Q: The target is the Transposase IS891/IS1136/IS1341 domain-containing protein from Coprobacillaceae: METVDREVGIEIDIVECIFTINGLSIQRVDVLENIEKLEKQLLRQKRRLSRKEQNSNNSKAVLEKIKKIENKLDNVYNDYMNKCISVVIKSNPSCVVIVENNQKFLQKYYEFVIRMKVRCKMHGIEFKVLNTYA

The starting antibody Fv, numbered sequentially along each chain, is: VH: EVQLVQSGAEVKKPGSSVKVSCKASGGTIEDHLVSWVRQAPGQGLEWMGAILSAVGSINYAQKFQGRVTITADESTSTAYMELSSLRSEDTAVYYCARAGDGKLVLFYWGQGTLVTVSS VL: NFMLTQPHSVSESPGKTVTISCTRSSGSIESNNVQWYQQRPGSAPTTVIYEAVFRASGVPDRFSGSIDSSSNSASLTISGLKTEDEADYYCQSIDYSLRHFVFGGGTKLTVL

All structures and binding outcomes here are computed predictions, and none comes from an assay.

Is heavy D31N favourable or unfavourable for binding?

A: Favourable, as predicted, so this mutant becomes the reference. In CDR-H1, the aspartate only grazes target I114, whereas the asparagine packs against it. A neutral amide is probably easier to place beside a hydrophobic side chain than a charge is. Elsewhere, light V53 gains contact with target L63, while heavy A54 loses its backbone hydrogen bond to target K117.

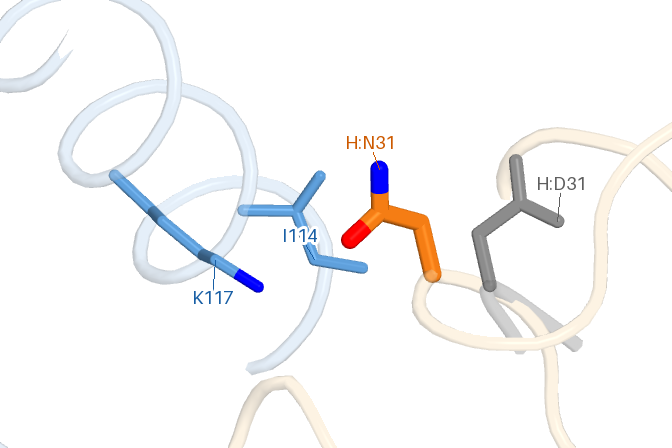
Heavy D31N near target I114 and K117, with the old side chain gray, the new one orange and target residues blue. Only one of the repeated predictions is pictured each time, with dashes for its possible hydrogen bonds; only those that persist from model to model count as bonds in the text.

Q: Would heavy K103L + light V53F bind better or worse than the reference?

A: Neither; predicted binding is about the same, and the reference stands. Heavy position 103 hardly reaches target Q107 as either lysine or leucine. At light 53, phenylalanine rests on target L49 and L63 just as valine does, so the larger ring finds no new partner.

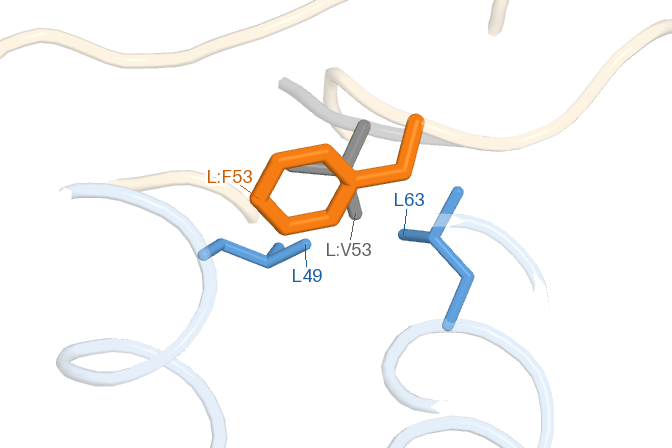
Light V53F beside target L49 and L63.

Q: Can you tell me whether light L98K improves or worsens binding?

A: It looks neutral in the predictions and is not kept. The leucine's backbone hydrogen bond to target Y133 disappears, and the lysine makes no lasting contact, which suggests that this bond contributes little.

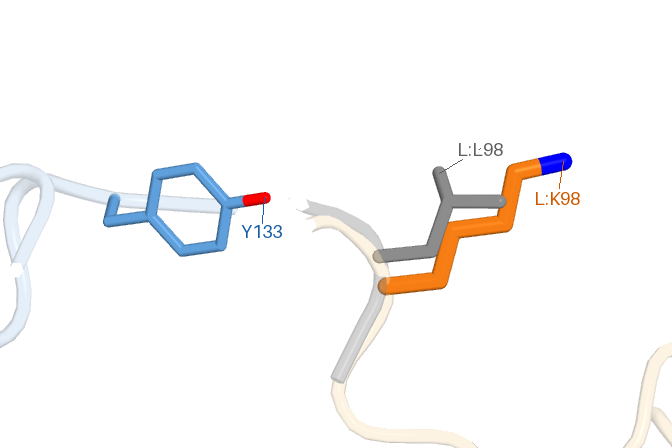
Light L98K with target Y133.

Q: Does light R99W compromise binding relative to the reference?

A: Yes, predicted binding is far worse. This CDR-L3 arginine forms a salt bridge with target E100, packs against target L106 and Y133, and hydrogen bonds to target Y110, with a backbone bond to Y133 as well. With tryptophan, the antibody cannot be placed reliably on the target. A rigid, uncharged ring probably cannot replace arginine's combination of reach, charge and hydrogen bonding.

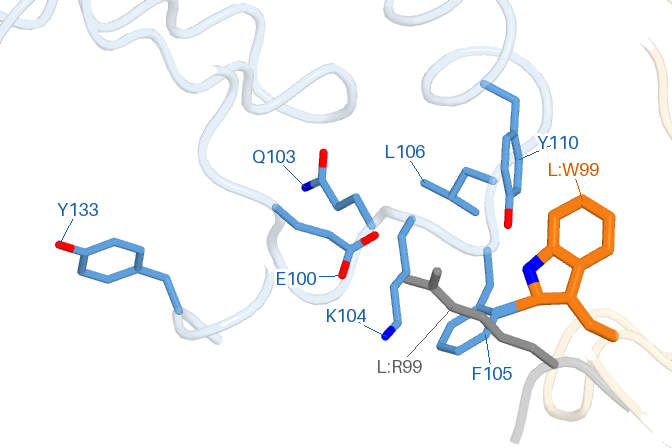
Light R99W among target residues including E100, L106, Y110 and Y133.

Q: Should heavy S57A be considered a gain-of-binding mutant?

A: No, it is predicted to lose binding. The CDR-H2 serine both touches target Y110 and hydrogen bonds to it. Alanine keeps the packing but has no hydroxyl for the bond, which is the likely cost. Light V53 also loses contact with target L63.

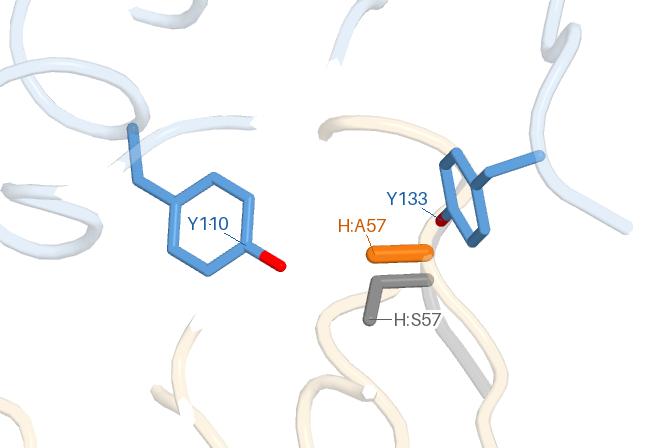
Heavy S57A with target Y110 and Y133.

Q: How would you characterise the binding outcome of heavy G56L + light F54L?

A: Severely impaired binding is predicted. In the reference, heavy G56 just brushes target N131, and light F54 lies against target I66, K67 and E70. The mutant has no dependable modelled arrangement, so its contacts cannot be read, and this pair does not show which edit is responsible.

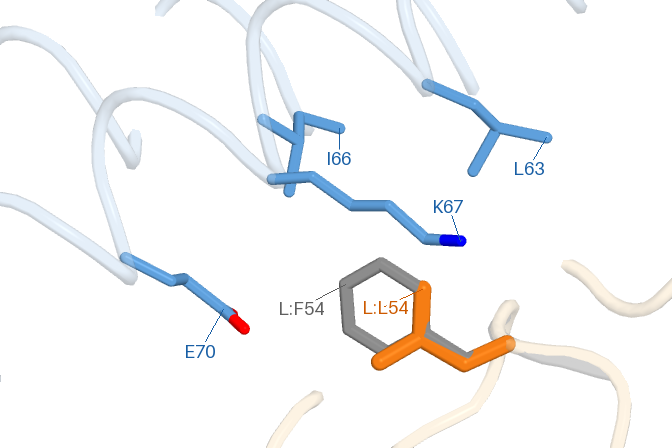
Light F54L laid onto the reference pose, with target L63, I66, K67 and E70.

Q: Is heavy G56R favourable or unfavourable?

A: Unfavourable, by prediction. Arginine, like glycine, makes only glancing contact with target N131, so the contacts do not explain the loss. Glycine may allow a CDR-H2 backbone shape that larger residues resist, which would also fit the mutant carrying heavy G56L.

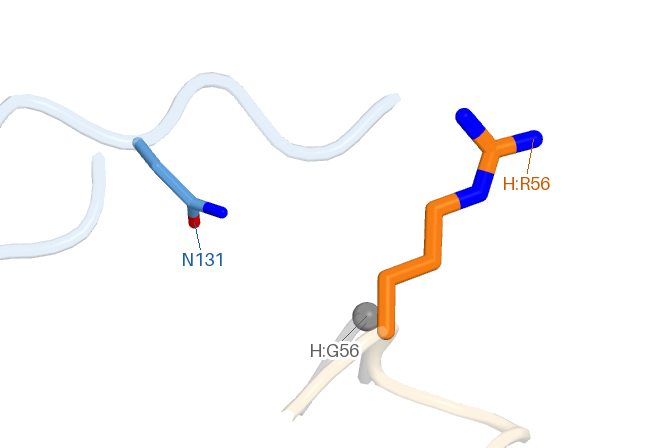
Heavy G56R near target N131.

Q: Would heavy V55M + light F54Y bind better or worse than the reference?

A: Worse, as modelled. The methionine keeps valine's contacts with target Y110 and V113 and adds Y109. The tyrosine gains a hydrogen bond to target E70 but leaves I66. Although heavy N31 picks up a bond to target K117, two others vanish: heavy S57 to target Y110, and the backbone bond of heavy G102 to target Q107. Those losses may outweigh the gains, but neither edit can be singled out.

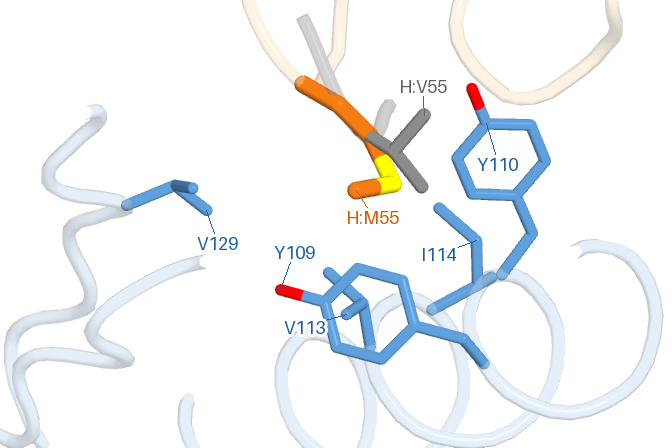
Heavy V55M with target Y109, Y110, V113, I114 and V129.

Q: Does light R99F improve or worsen binding?

A: It greatly worsens predicted binding. As with tryptophan, no trustworthy pose emerges. Phenylalanine can supply neither the salt bridge to target E100 nor the side-chain hydrogen bond to target Y110, which strengthens the inference that arginine's polar end matters here.

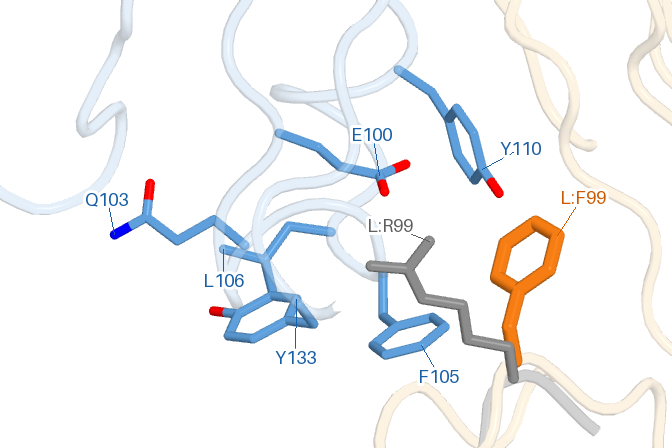
Light R99F among target residues including E100, L106, Y110 and Y133.

Q: Does heavy N31L compromise binding?

A: No, it is predicted to match the reference, which keeps its asparagine. Leucine has only slight contact with target I114, while heavy A54 regains its backbone bond to target K117. Since the two neutral residues do about equally well, the benefit of heavy D31N may come more from removing the charge than from packing on target I114.

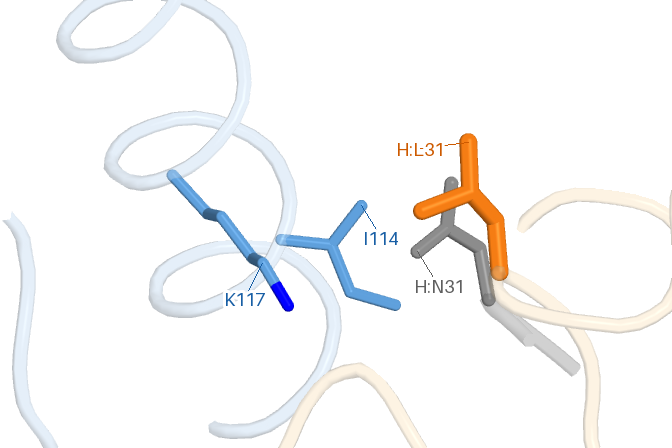
Heavy N31L near target I114 and K117.

Q: Should light Y96D be considered a gain-of-binding mutant?

A: Yes, it gains predicted binding and becomes the reference, with heavy D31N retained. The tyrosine leans on target L106. Aspartate instead sits against target K104 and F105, and its backbone hydrogen bonds to that of F105. Heavy L33 also meets target F105, and heavy L104 exchanges contact with target L106 for a backbone bond to Q107. The smaller residue seems to let this target loop settle differently against the antibody. Farther away, light E30 reaches target L43 and light S31 lets go of target K46.

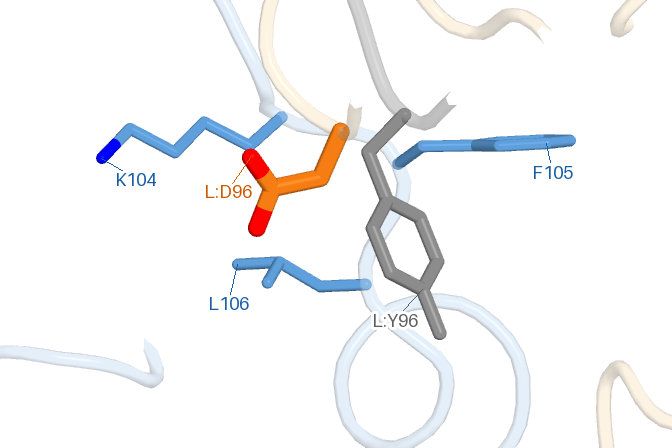
Light Y96D beside target K104, F105 and L106.

Q: What is the binding outcome of heavy G102L?

A: Predicted binding is essentially unchanged, so glycine stays. The backbone hydrogen bond to target Q107 survives, and the leucine adds contact with target E111. There appears to be room in this part of CDR-H3, but little reward for a hydrocarbon beside a glutamate.

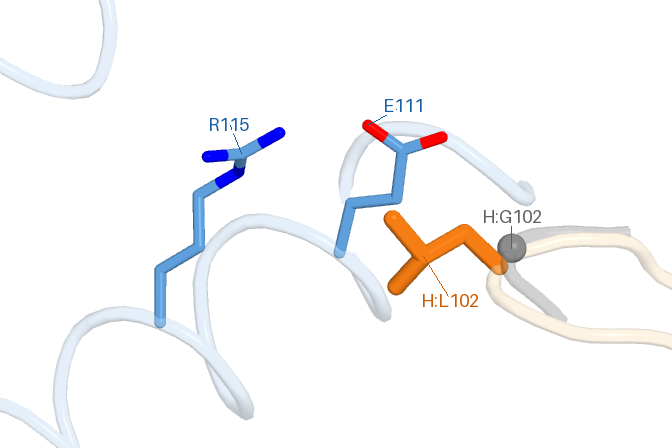
Heavy G102L with target E111 and R115.

Q: Is heavy A54T + light R99P favourable or unfavourable?

A: The prediction is unfavourable. The threonine packs against target K117 and makes a backbone bond to it, where alanine scarcely touches. Proline, however, contacts only target L106, giving up arginine's salt bridge to target E100, hydrogen bonds to Y133 and the Q103 backbone, and packing on F105 and Y133. Light D96 also loses its backbone bond to target F105. The other light R99 mutants make proline the likelier cause, though it is not tested alone.

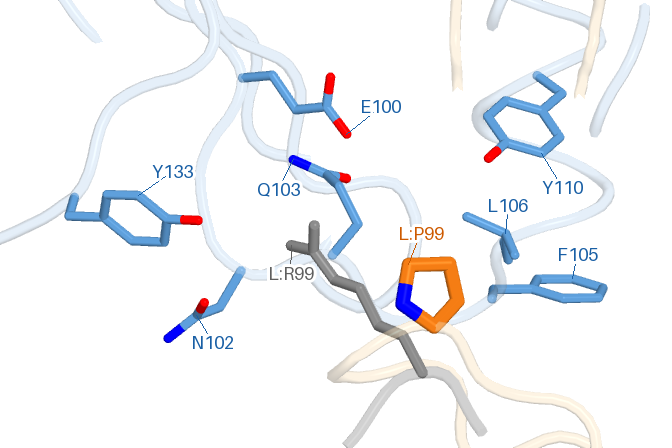
Light R99P among target residues including E100, Q103, F105, L106 and Y133.

Q: Would light A52D + light S97T bind better or worse than the reference?

A: Better, as computed, and both edits join the reference. Light A52 has no stable contact, but aspartate there lies against target K46 and forms a salt bridge with this helix residue. Light position 97 only skims target K104 as either serine or threonine. The new charge pair is a plausible explanation, although no mutant separates the two edits.

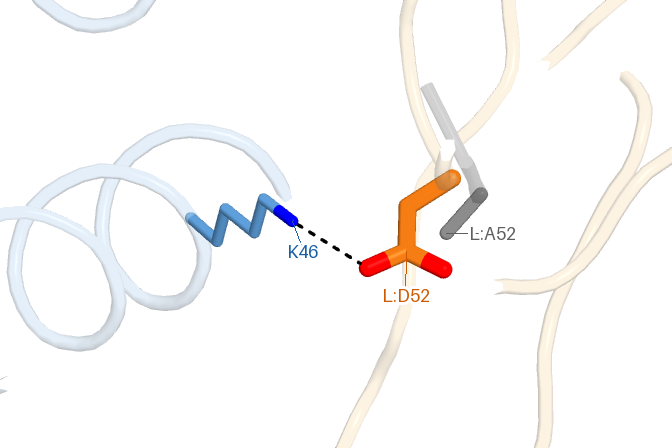
Light A52D beside target K46.

Q: Can you tell me whether light D96F improves or worsens binding?

A: It worsens modelled binding. Phenylalanine touches target K104, F105 and L106, but the backbone bond to F105 is gone. Heavy L33 parts from target F105, and the bonds from heavy N31 to target K117 and heavy G56 to target N131 are lost, despite some new contacts elsewhere. Both aromatic residues tried at light 96 contact target L106 and lack the backbone pairing, so a ring here may obstruct it.

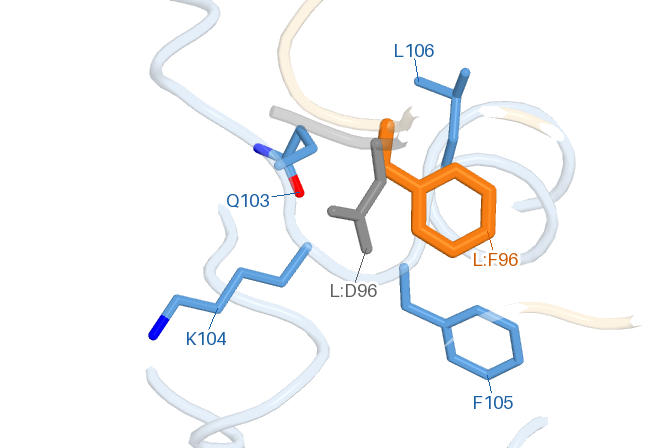
Light D96F with target Q103, K104, F105 and L106.

Q: Does heavy L33R + light I94V compromise binding relative to the reference?

A: Yes, it is predicted to. Both original side chains press against target F105, and neither replacement does: the arginine merely brushes target Y110, and the valine target L106. Heavy L104 also loses its backbone bond to target Q107. Disrupting the hydrophobic surroundings of target F105 is the probable cost, though each edit's share is unknown.

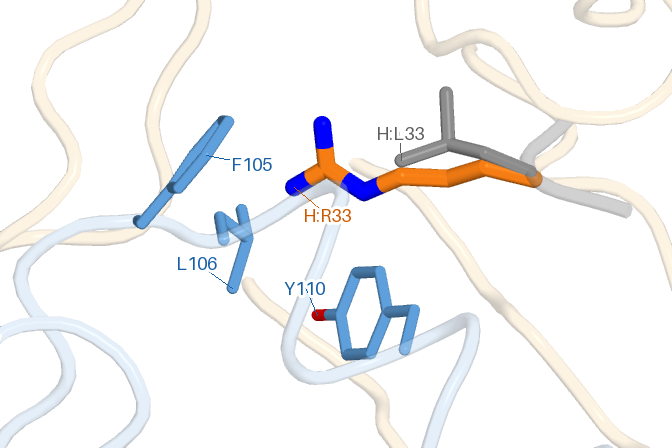
Heavy L33R with target F105, L106 and Y110.

Q: Should light F54D be considered a gain-of-binding mutant?

A: No, the predicted effect is neutral, and the reference stands. The ring's packing on target I66, K67 and E70 gives way to a negative charge near E70, and heavy L33 loses target F105. New contacts may compensate, from light V53 to target I66 and from heavy L104 and light D96 to target L106, but they do not clearly explain the tolerance. The ring seems dispensable here, hinting that the heavy edits matter more in the two earlier pairs that changed it.

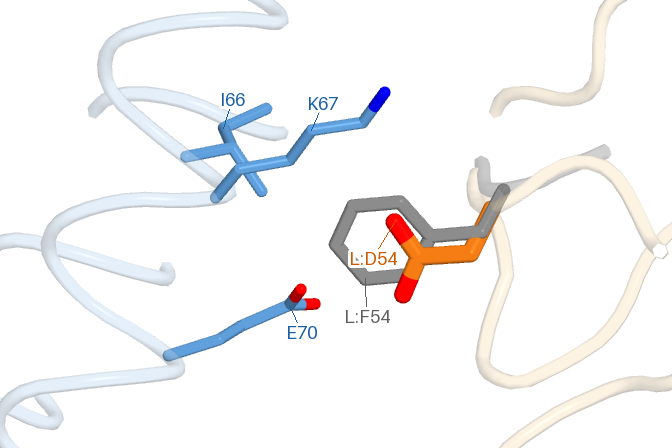
Light F54D near target I66, K67 and E70.

Q: Which design ranks best overall?

A: The one carrying heavy D31N + light A52D + light Y96D + light S97T. It is predicted to bind far better than the start, with a confidently modelled interface. Its sequence is: VH: EVQLVQSGAEVKKPGSSVKVSCKASGGTIENHLVSWVRQAPGQGLEWMGAILSAVGSINYAQKFQGRVTITADESTSTAYMELSSLRSEDTAVYYCARAGDGKLVLFYWGQGTLVTVSS VL: NFMLTQPHSVSESPGKTVTISCTRSSGSIESNNVQWYQQRPGSAPTTVIYEDVFRASGVPDRFSGSIDSSSNSASLTISGLKTEDEADYYCQSIDDTLRHFVFGGGTKLTVL

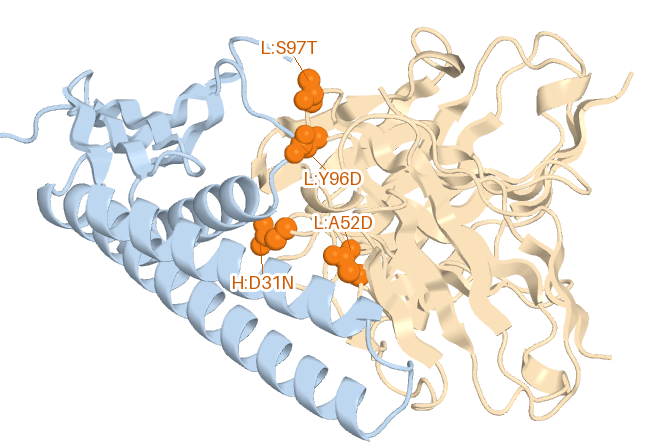
The whole final complex, with the target pale blue, the binder pale orange and side chains that differ from the start as orange spheres.

Q: What does this target want from a binder?

A: The predictions favour a close fit to the target stretch from E100 to Y110. The clearest preference is arginine at light 99, paired with target E100. Aspartate at light 96 goes with backbone pairing to target F105, which is surrounded by hydrophobic heavy L33, light I94 and light F101. Heavy G102 and L104 make backbone bonds to target Q107.

Along the target helix bearing Y110, V113 and I114, heavy L52 and V55 provide hydrophobic packing, and the predictions favour a neutral residue at heavy 31 and glycine at heavy 56. Serine outranks alanine at heavy 57, although its bond to target Y110 is not among the final contacts. On the other helical surface, acidic light E30, D52 and D61 pair with target R47, K46 and K60, respectively.

The predictions argue against aromatic rings at light 96 or 99, bulk at heavy 56, and edits that strip the packing from target F105. Extra hydrophobic bulk at heavy 102 or light 53 shows no predicted benefit in these mutants.